User: What is the target, and where does the binder sit?

Expert: It is a Band 7 domain-containing protein from the FCB group of bacteria, possibly just one domain of it. The site combines a patch of strands with neighbouring loops rich in arginine and lysine. All structures and outcomes here come from computer prediction, not from experiment.

User: These are the sequences.

Target: MNVYRIQIKFYLESGQDVAPDTWFRVFNTWIPVTTDEVLIDVADYSHVHNGPVTLLVGHEANYSIDRTDGKTGLLYDRKEPSEGSFADRLESAFVSALRACRKLEQDSILAGSAKFRTDEVLIALNDRLLAPNSEETHAAVQADLNRVLEKLYSGSDIAIRRDPDPKQRYTLNVDSGSRERVADLMRHLIGKC

Starting minibinder: MKTRDEKKVELIEEDMKQQGIDPDEFKIDFEAFSGLTDAEKEFAIMAASRNPPGDIEPVLKKV

A model of the two together, with the target as the first chain:
């Protein structure tokens, strides 16, 4: 499957109340110091659907503080092709999302006010043409998906729920029950911790 | 050969079509889109991908 627009969303723990201005300031500090990808700009959108949104634009991917359905989290959005199989691309997207979550958890401006849950994650394929929200798409990716998730959660039992709305992007909610930290999940994939 | 902006507009227009927006009635105004900042272009892509799509009216034109 030649789909590369992969989205990964990890959710913040409840009761955290970080202002959009704080997310904006933090993301701006990443731009001049990041060396393993090109980061370009940060924008805030206060009065938009499912907003506010804080968006960090990169050359190959975007990162955002996304509040869709009232579930605030870090959304990683791959927008450029990458090498390898679908499993390789999915694993790479997970590593990038987890690295961003870890950087937010360790950020001195946030001072521990951002903490991510690992018991649930959202996966979406942001390409309705190549990856419509259908059983055919799910069947086509299921083997690669299961291989990456088994590695990520160390073979723990997980539940995968596909969004039933055919007009939505192909979207999976993965419930793992994990109590690990984002850094631990990242180590399961590639050990770049 | 398509430019990066042409590819982005195609992505937006395909998302709109798949969600039932009539391509014979509305299209993306390429000149308006091309004048956006990188962040504004990425926001337009994100907004168009939602169901229902929203927040893209500034770059729409009636055919």
């Amino acid at each position: 499957m030649n789909v590369y627009r992969i989205q990964i969303k990890f959710y913040l723990e409840s009761g955290q109340d970080v202002a959009p201005d704080t997310w904006f300031r933090v993301f701006n500090t990443w731009i001049p110091v990041t060396t393993d990808e090109v980061l370009i700009d940060v924008a805030d959108y206060s009065h938009v659907h499912n907003g506010p949104v804080t968006l960090l634009v990169g050359h190959e991917a975007n990162y955002s503080i996304d509040r869709t359905d009232g579930k605030t989290g870090l959304l990683y959005d791959r927008k450029e092709p990458s090498e390898g199989s679908f499993a390789d691309r999915l694993e790479s997207a997970f590593v990038s999302a987890l690295r961003a979550c870890r950087k937010l958890e360790q950020d001195s401006i946030l001072a521990g006010s951002a903490k991510f849950r690992t018991d649930e994650v959202l996966i979406a394929l942001n390409d309705r043409l190549l990856a419509p929200n259908s059983e055919e798409t799910h069947a086509a990716v299921q083997a690669d998906l299961n291989r990456v998730l088994e590695k990520l959660y160390s073979g723990s039992d997980i539940a995968i729920r596909r969004d039933p709305d055919p007009k939505q992007r192909y979207t999976l909610n993965v419930d793992s029950g994990s109590r690990e930290r984002v850094a631990d999940l990242m180590r399961h994939l590639i050990g770049k911790c | 050969m398509k430019t990066r902006d042409e590819k982005k507009v195609e992505l937006i227009e395909e998302d709109m079509k798949q969600q039932g927006i009539d391509p014979d009635e509305f299209k993306i105004d390429f000149e308006a889109f091309s004048g956006l900042t990188d962040a504004e272009k990425e926001f337009a892509i994100m907004a168009a991908s939602r169901n229902p799509p929203g927040d893209i009216e500034p770059v729409l034109k009636k055919v």

Does A39F hurt the binder's binding?

Expert: Yes, it is predicted to hurt. Binder Ala39, in helix 3, makes a backbone hydrogen bond to target Tyr45. With phenylalanine the mutant cannot be placed reliably, perhaps because the ring crowds the strands.

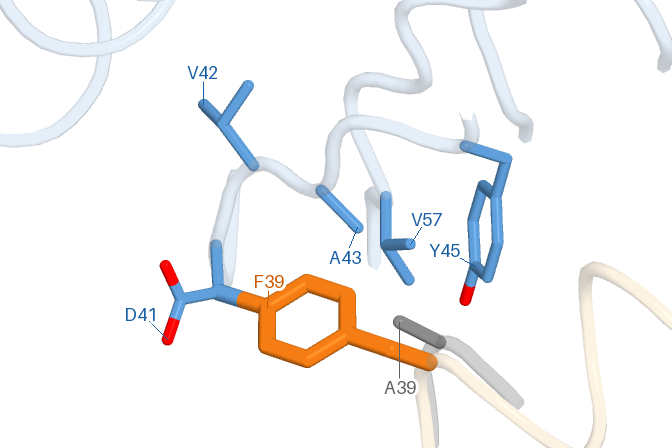
A39F near target Asp41, Tyr45 and Val57, with the old side chain gray, the new one orange and target residues blue. These views use one predicted model apiece and draw its polar contacts as dashes; the text goes by what most predictions agree on, which may be fewer bonds.

User: Is binding lower or higher after E42K?

Expert: Much lower, by prediction. Binder Glu42, also in helix 3, lies against target Val57, hydrogen-bonds to Asn62 and forms a salt bridge with Lys79. Lysine leaves the docking uncertain, probably because it sets two positive charges face to face.

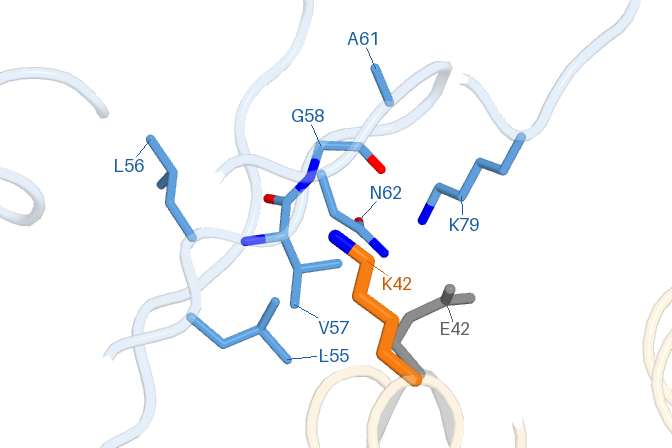
E42K, overlaid on the earlier pose, near target Val57, Asn62 and Lys79.

User: Is Q18F/Q19Y an upgrade?

Expert: No, a predicted downgrade. Both helix 1 glutamines rest against target Arg128, and Gln19 hydrogen-bonds to it. The aromatic pair yields no dependable complex, and neither substitution can be blamed individually.

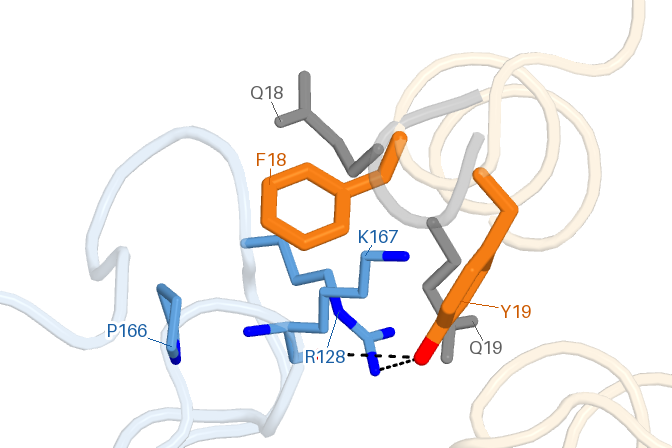
Q18F/Q19Y near target Arg128, Pro166 and Lys167.

User: Does A39T hurt binding?

Expert: No, it is expected to help, and this mutant becomes the incumbent, the best design so far. In place of alanine's backbone bond to target Tyr45, threonine grazes Asp41, Ala43 and Val57. The binder shifts, and its Gln19 leaves target Arg128. A small side chain may fit where a ring does not, though such light contacts hardly explain the gain.

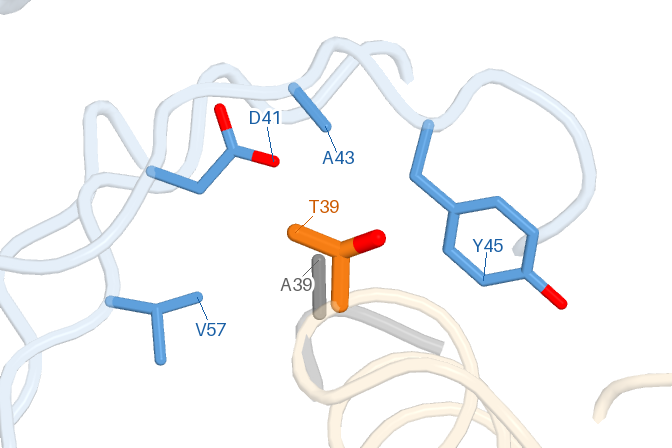
A39T near target Asp41, Ala43, Tyr45 and Val57.

User: Is binding lower or higher with D55Q added?

Expert: It is computed to be lower. Neither residue at this binder loop position keeps a steady hold on the target. Elsewhere, binder Phe43 loses target Ala43 and Leu55, so the effect may be indirect.

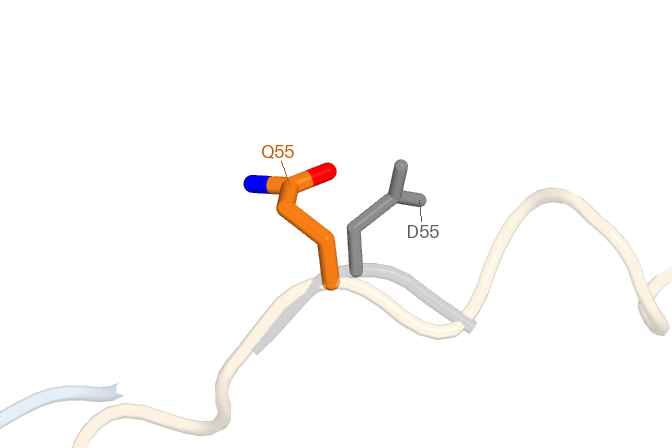
D55Q, with no target residue close enough to draw.

User: Is D15P an upgrade?

Expert: No, the prediction is a large downgrade. Binder Asp15 forms salt bridges with target Arg128 and Arg169. Proline removes that charge and probably distorts helix 1, and no trustworthy arrangement emerges.

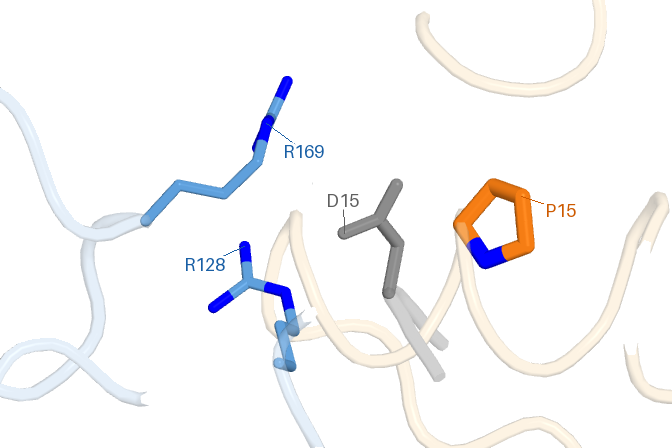
D15P, overlaid on the earlier pose, near target Arg128 and Arg169.

User: Does E42R hurt binding?

Expert: Yes, badly, in the prediction. The incumbent's Glu42 still engages target Val57, Asn62 and Lys79, while the arginine mutant has no clear placement. Both positive replacements do poorly, suggesting that Lys79 needs an acidic partner.

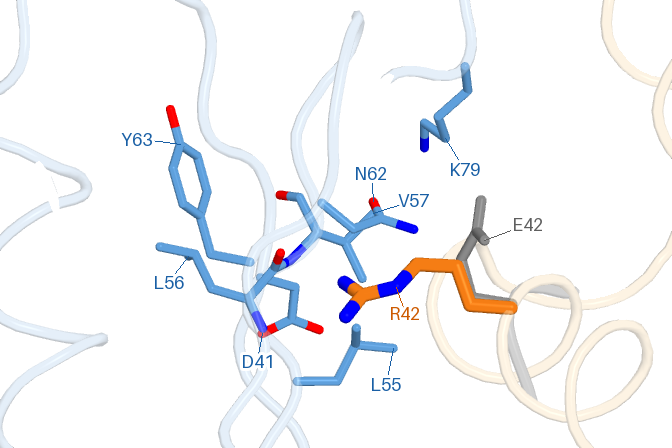
E42R, overlaid on the earlier pose, near target Val57, Asn62 and Lys79.

User: Is binding lower or higher after E14D?

Expert: The expected binding is far lower. Binder Glu14, in helix 1, leans on target Arg128 and Leu129, but with aspartate the docking is unresolved. The charge is unchanged, so shorter reach or aspartate's poorer fit in helices may be responsible.

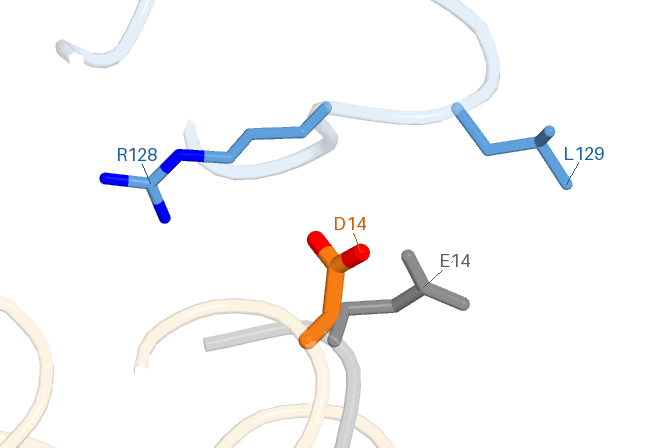
E14D near target Arg128 and Leu129.

User: Is E14Y/N51T an upgrade?

Expert: Yes, a large predicted upgrade, and the new incumbent. Binder Tyr14 covers target Arg128 and Leu129 as glutamate did, so a charge seems unnecessary there. In the binder's loop, Asn51 only brushed target His49 and Gln168, whereas Thr51 hydrogen-bonds to Arg128, Gln168 and the Lys167 backbone. The binder also shifts, returning its Gln19 to target Arg128. The new bonds plausibly help, but the two substitutions cannot be credited separately.

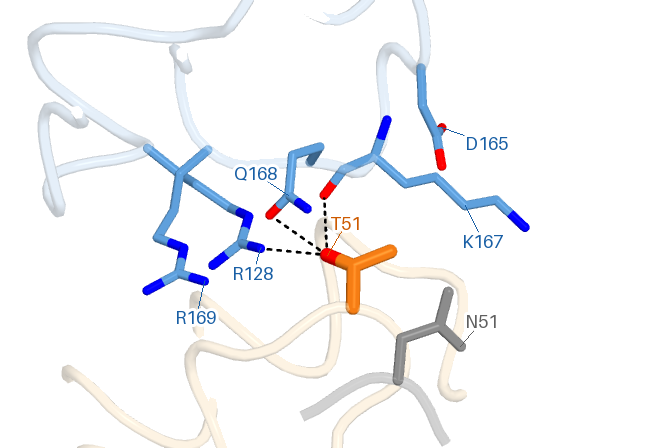
N51T, from the double mutant, near target Arg128, Lys167 and Gln168.

User: Does D55Q hurt binding on this incumbent?

Expert: Yes, the modelled loss is large. Binder Asp55 now touches target Val48 and hydrogen-bonds to both the side chain and backbone of His49. With the longer, neutral glutamine, the binder's position becomes doubtful, possibly because those bonds are disrupted.

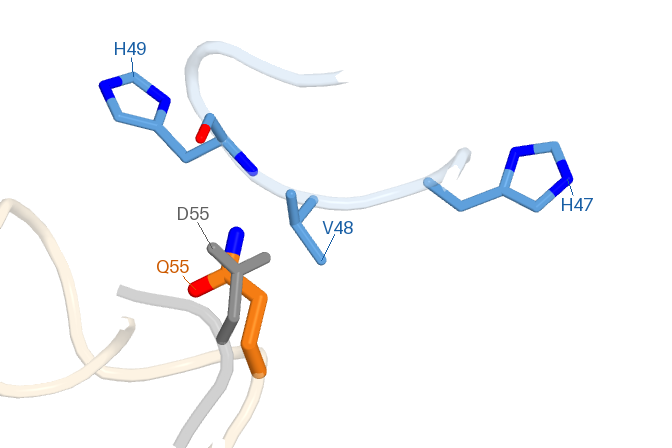
D55Q near target His47, Val48 and His49.

User: Is binding lower or higher after E31D?

Expert: It is predicted to be much lower, although neither residue at this helix 2 position touches the target steadily. The binder moves, and its Gln19, Thr39 and Ser49 lose hydrogen bonds to target Arg128, Asp41 and Arg169, respectively. Aspartate may unsettle the helix that supports the binding face.

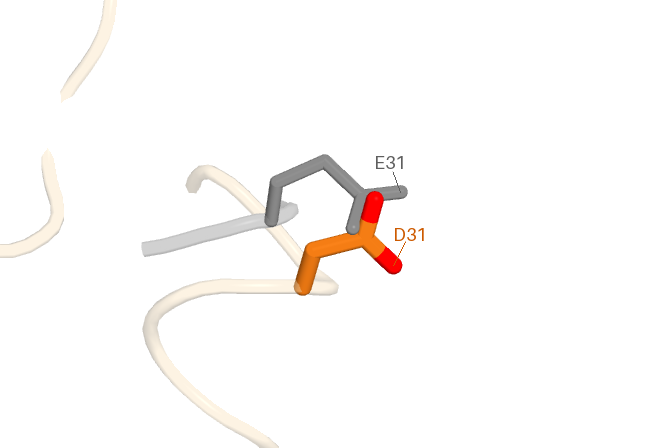
E31D, with no target residue near enough to show.

User: Is F43I an upgrade?

Expert: Yes, a computed upgrade, so it takes over as incumbent. Binder Phe43, in helix 3, contacts target Tyr45 and Val48, while isoleucine keeps only Tyr45. Binder Met46, however, now settles against both, even as binder Gln19 and Asp55 give up hydrogen bonds. The smaller side chain may leave room for the methionine to fill this hydrophobic patch.

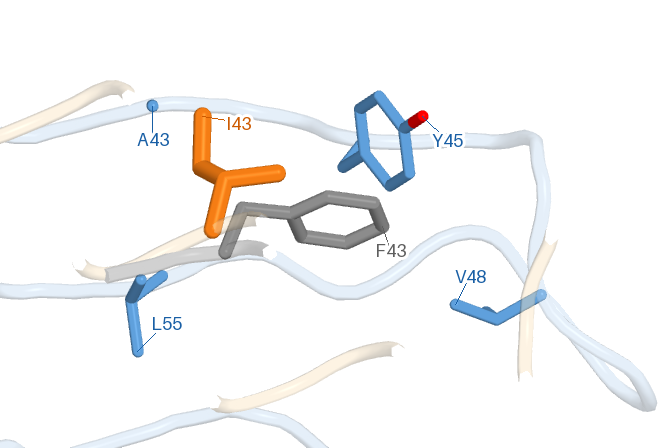
F43I near target Ala43, Tyr45, Val48 and Leu55.

User: Does I43F/G54E hurt binding?

Expert: Yes, it is expected to hurt severely. Binder Phe43 regains target Val48, and Glu54 hydrogen-bonds to target His49, where the loop's glycine only skimmed His47 and Val48. But binder Met46 loses target Tyr45, Val48 and Val53. That fits the idea that phenylalanine displaces it, though losing the flexible glycine may add to the cost.

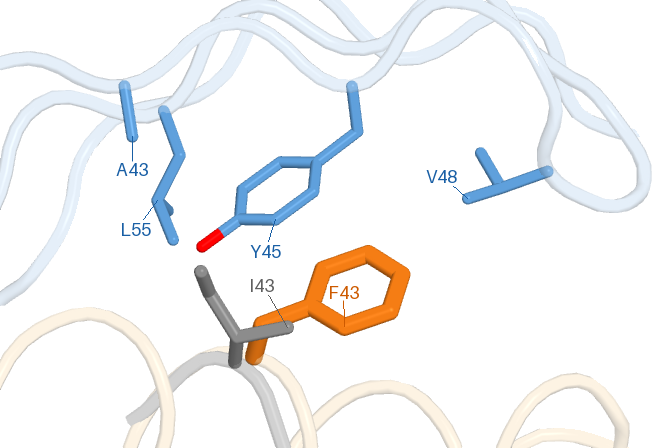
I43F, from the double mutant, near target Tyr45, Val48 and Leu55.

User: Is binding lower or higher after D15S/S49R?

Expert: Far lower, as modelled. Binder Asp15 pairs with target Arg128, and the backbone of binder Ser49, in helix 3, hydrogen-bonds to Arg128 and Arg169. The mutant finds no convincing orientation. Removing an acid and adding an arginine could each be costly beside these positive residues.

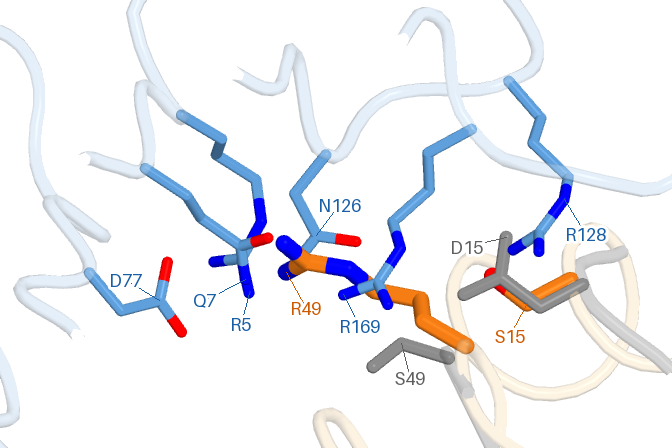
D15S/S49R, overlaid on the earlier pose, near target Asn126, Arg128 and Arg169.

User: Is Q18V/A47M an upgrade?

Expert: No, a steep predicted downgrade. Binder Val18 keeps glutamine's contact with target Arg128, and Met47 presses on target Tyr45, which alanine scarcely reached. Yet binder Glu42 loses target Val57 and Asn62, and binder Thr39 loses its close fit with Asp41. Extra bulk may dislodge helix 3, but either substitution could be responsible.

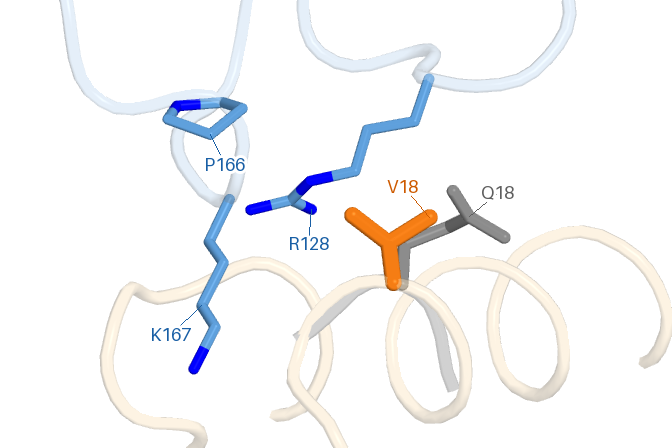
Q18V, from the double mutant, near target Arg128, Pro166 and Lys167.

User: Does D55Q hurt binding now that Ile43 is present?

Expert: Yes, greatly, according to the prediction. Like aspartate, binder Gln55 bonds through its backbone to target Tyr45 and His47. It adds contact with His47, while binder Pro58 loses its own. These changes hardly account for so large a drop. Since glutamine fares worse in every setting tried, aspartate may help shape the binder's loop.

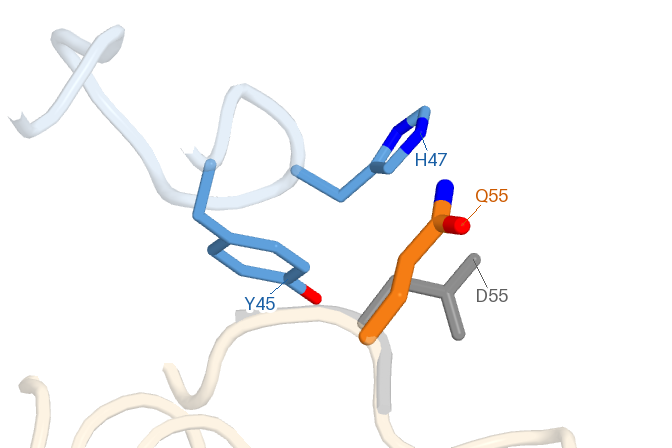
D55Q near target Tyr45 and His47.

User: Which design is best overall?

Expert: The incumbent carrying E14Y/A39T/F43I/N51T. It is predicted to bind far better than the start, with a confidently modelled interface.

Final sequence: MKTRDEKKVELIEYDMKQQGIDPDEFKIDFEAFSGLTDTEKEIAIMAASRTPPGDIEPVLKKV

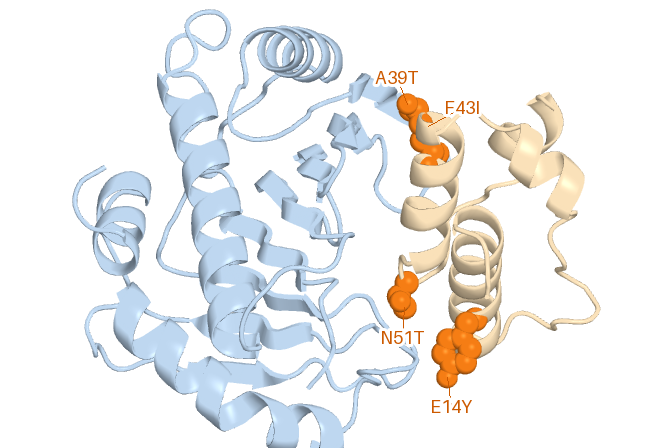
The final complex, with the target pale blue, the binder pale orange and side chains that differ from the start as orange spheres.

User: What does this target want from a binder?

Expert: The predictions favor acids facing its positive residues: binder Glu42 at target Lys79, and binder Asp15 at target Arg128. Around that arginine, the best design also places Gln18, Gln19, the Ser49 backbone, and the jointly introduced long Tyr14 and hydrogen-bonding Thr51.

Over the strands, they favor modest side chains. Binder Thr39 hydrogen-bonds to target Asp41, and binder Ile43 sits on target Tyr45, apparently letting binder Met46 span target Tyr45, Val48 and Val53. They also favor keeping the binder's Asp55 and Glu31.

In the binder, they disfavor positive charge at 42, phenylalanine at 39 or 43, proline at 15, glutamine at 55, and shortening glutamate to aspartate at 14 or 31. Bulkier replacements at 18 and 19, 47, 49 and 54 also look unfavorable, though they appear only in paired substitutions.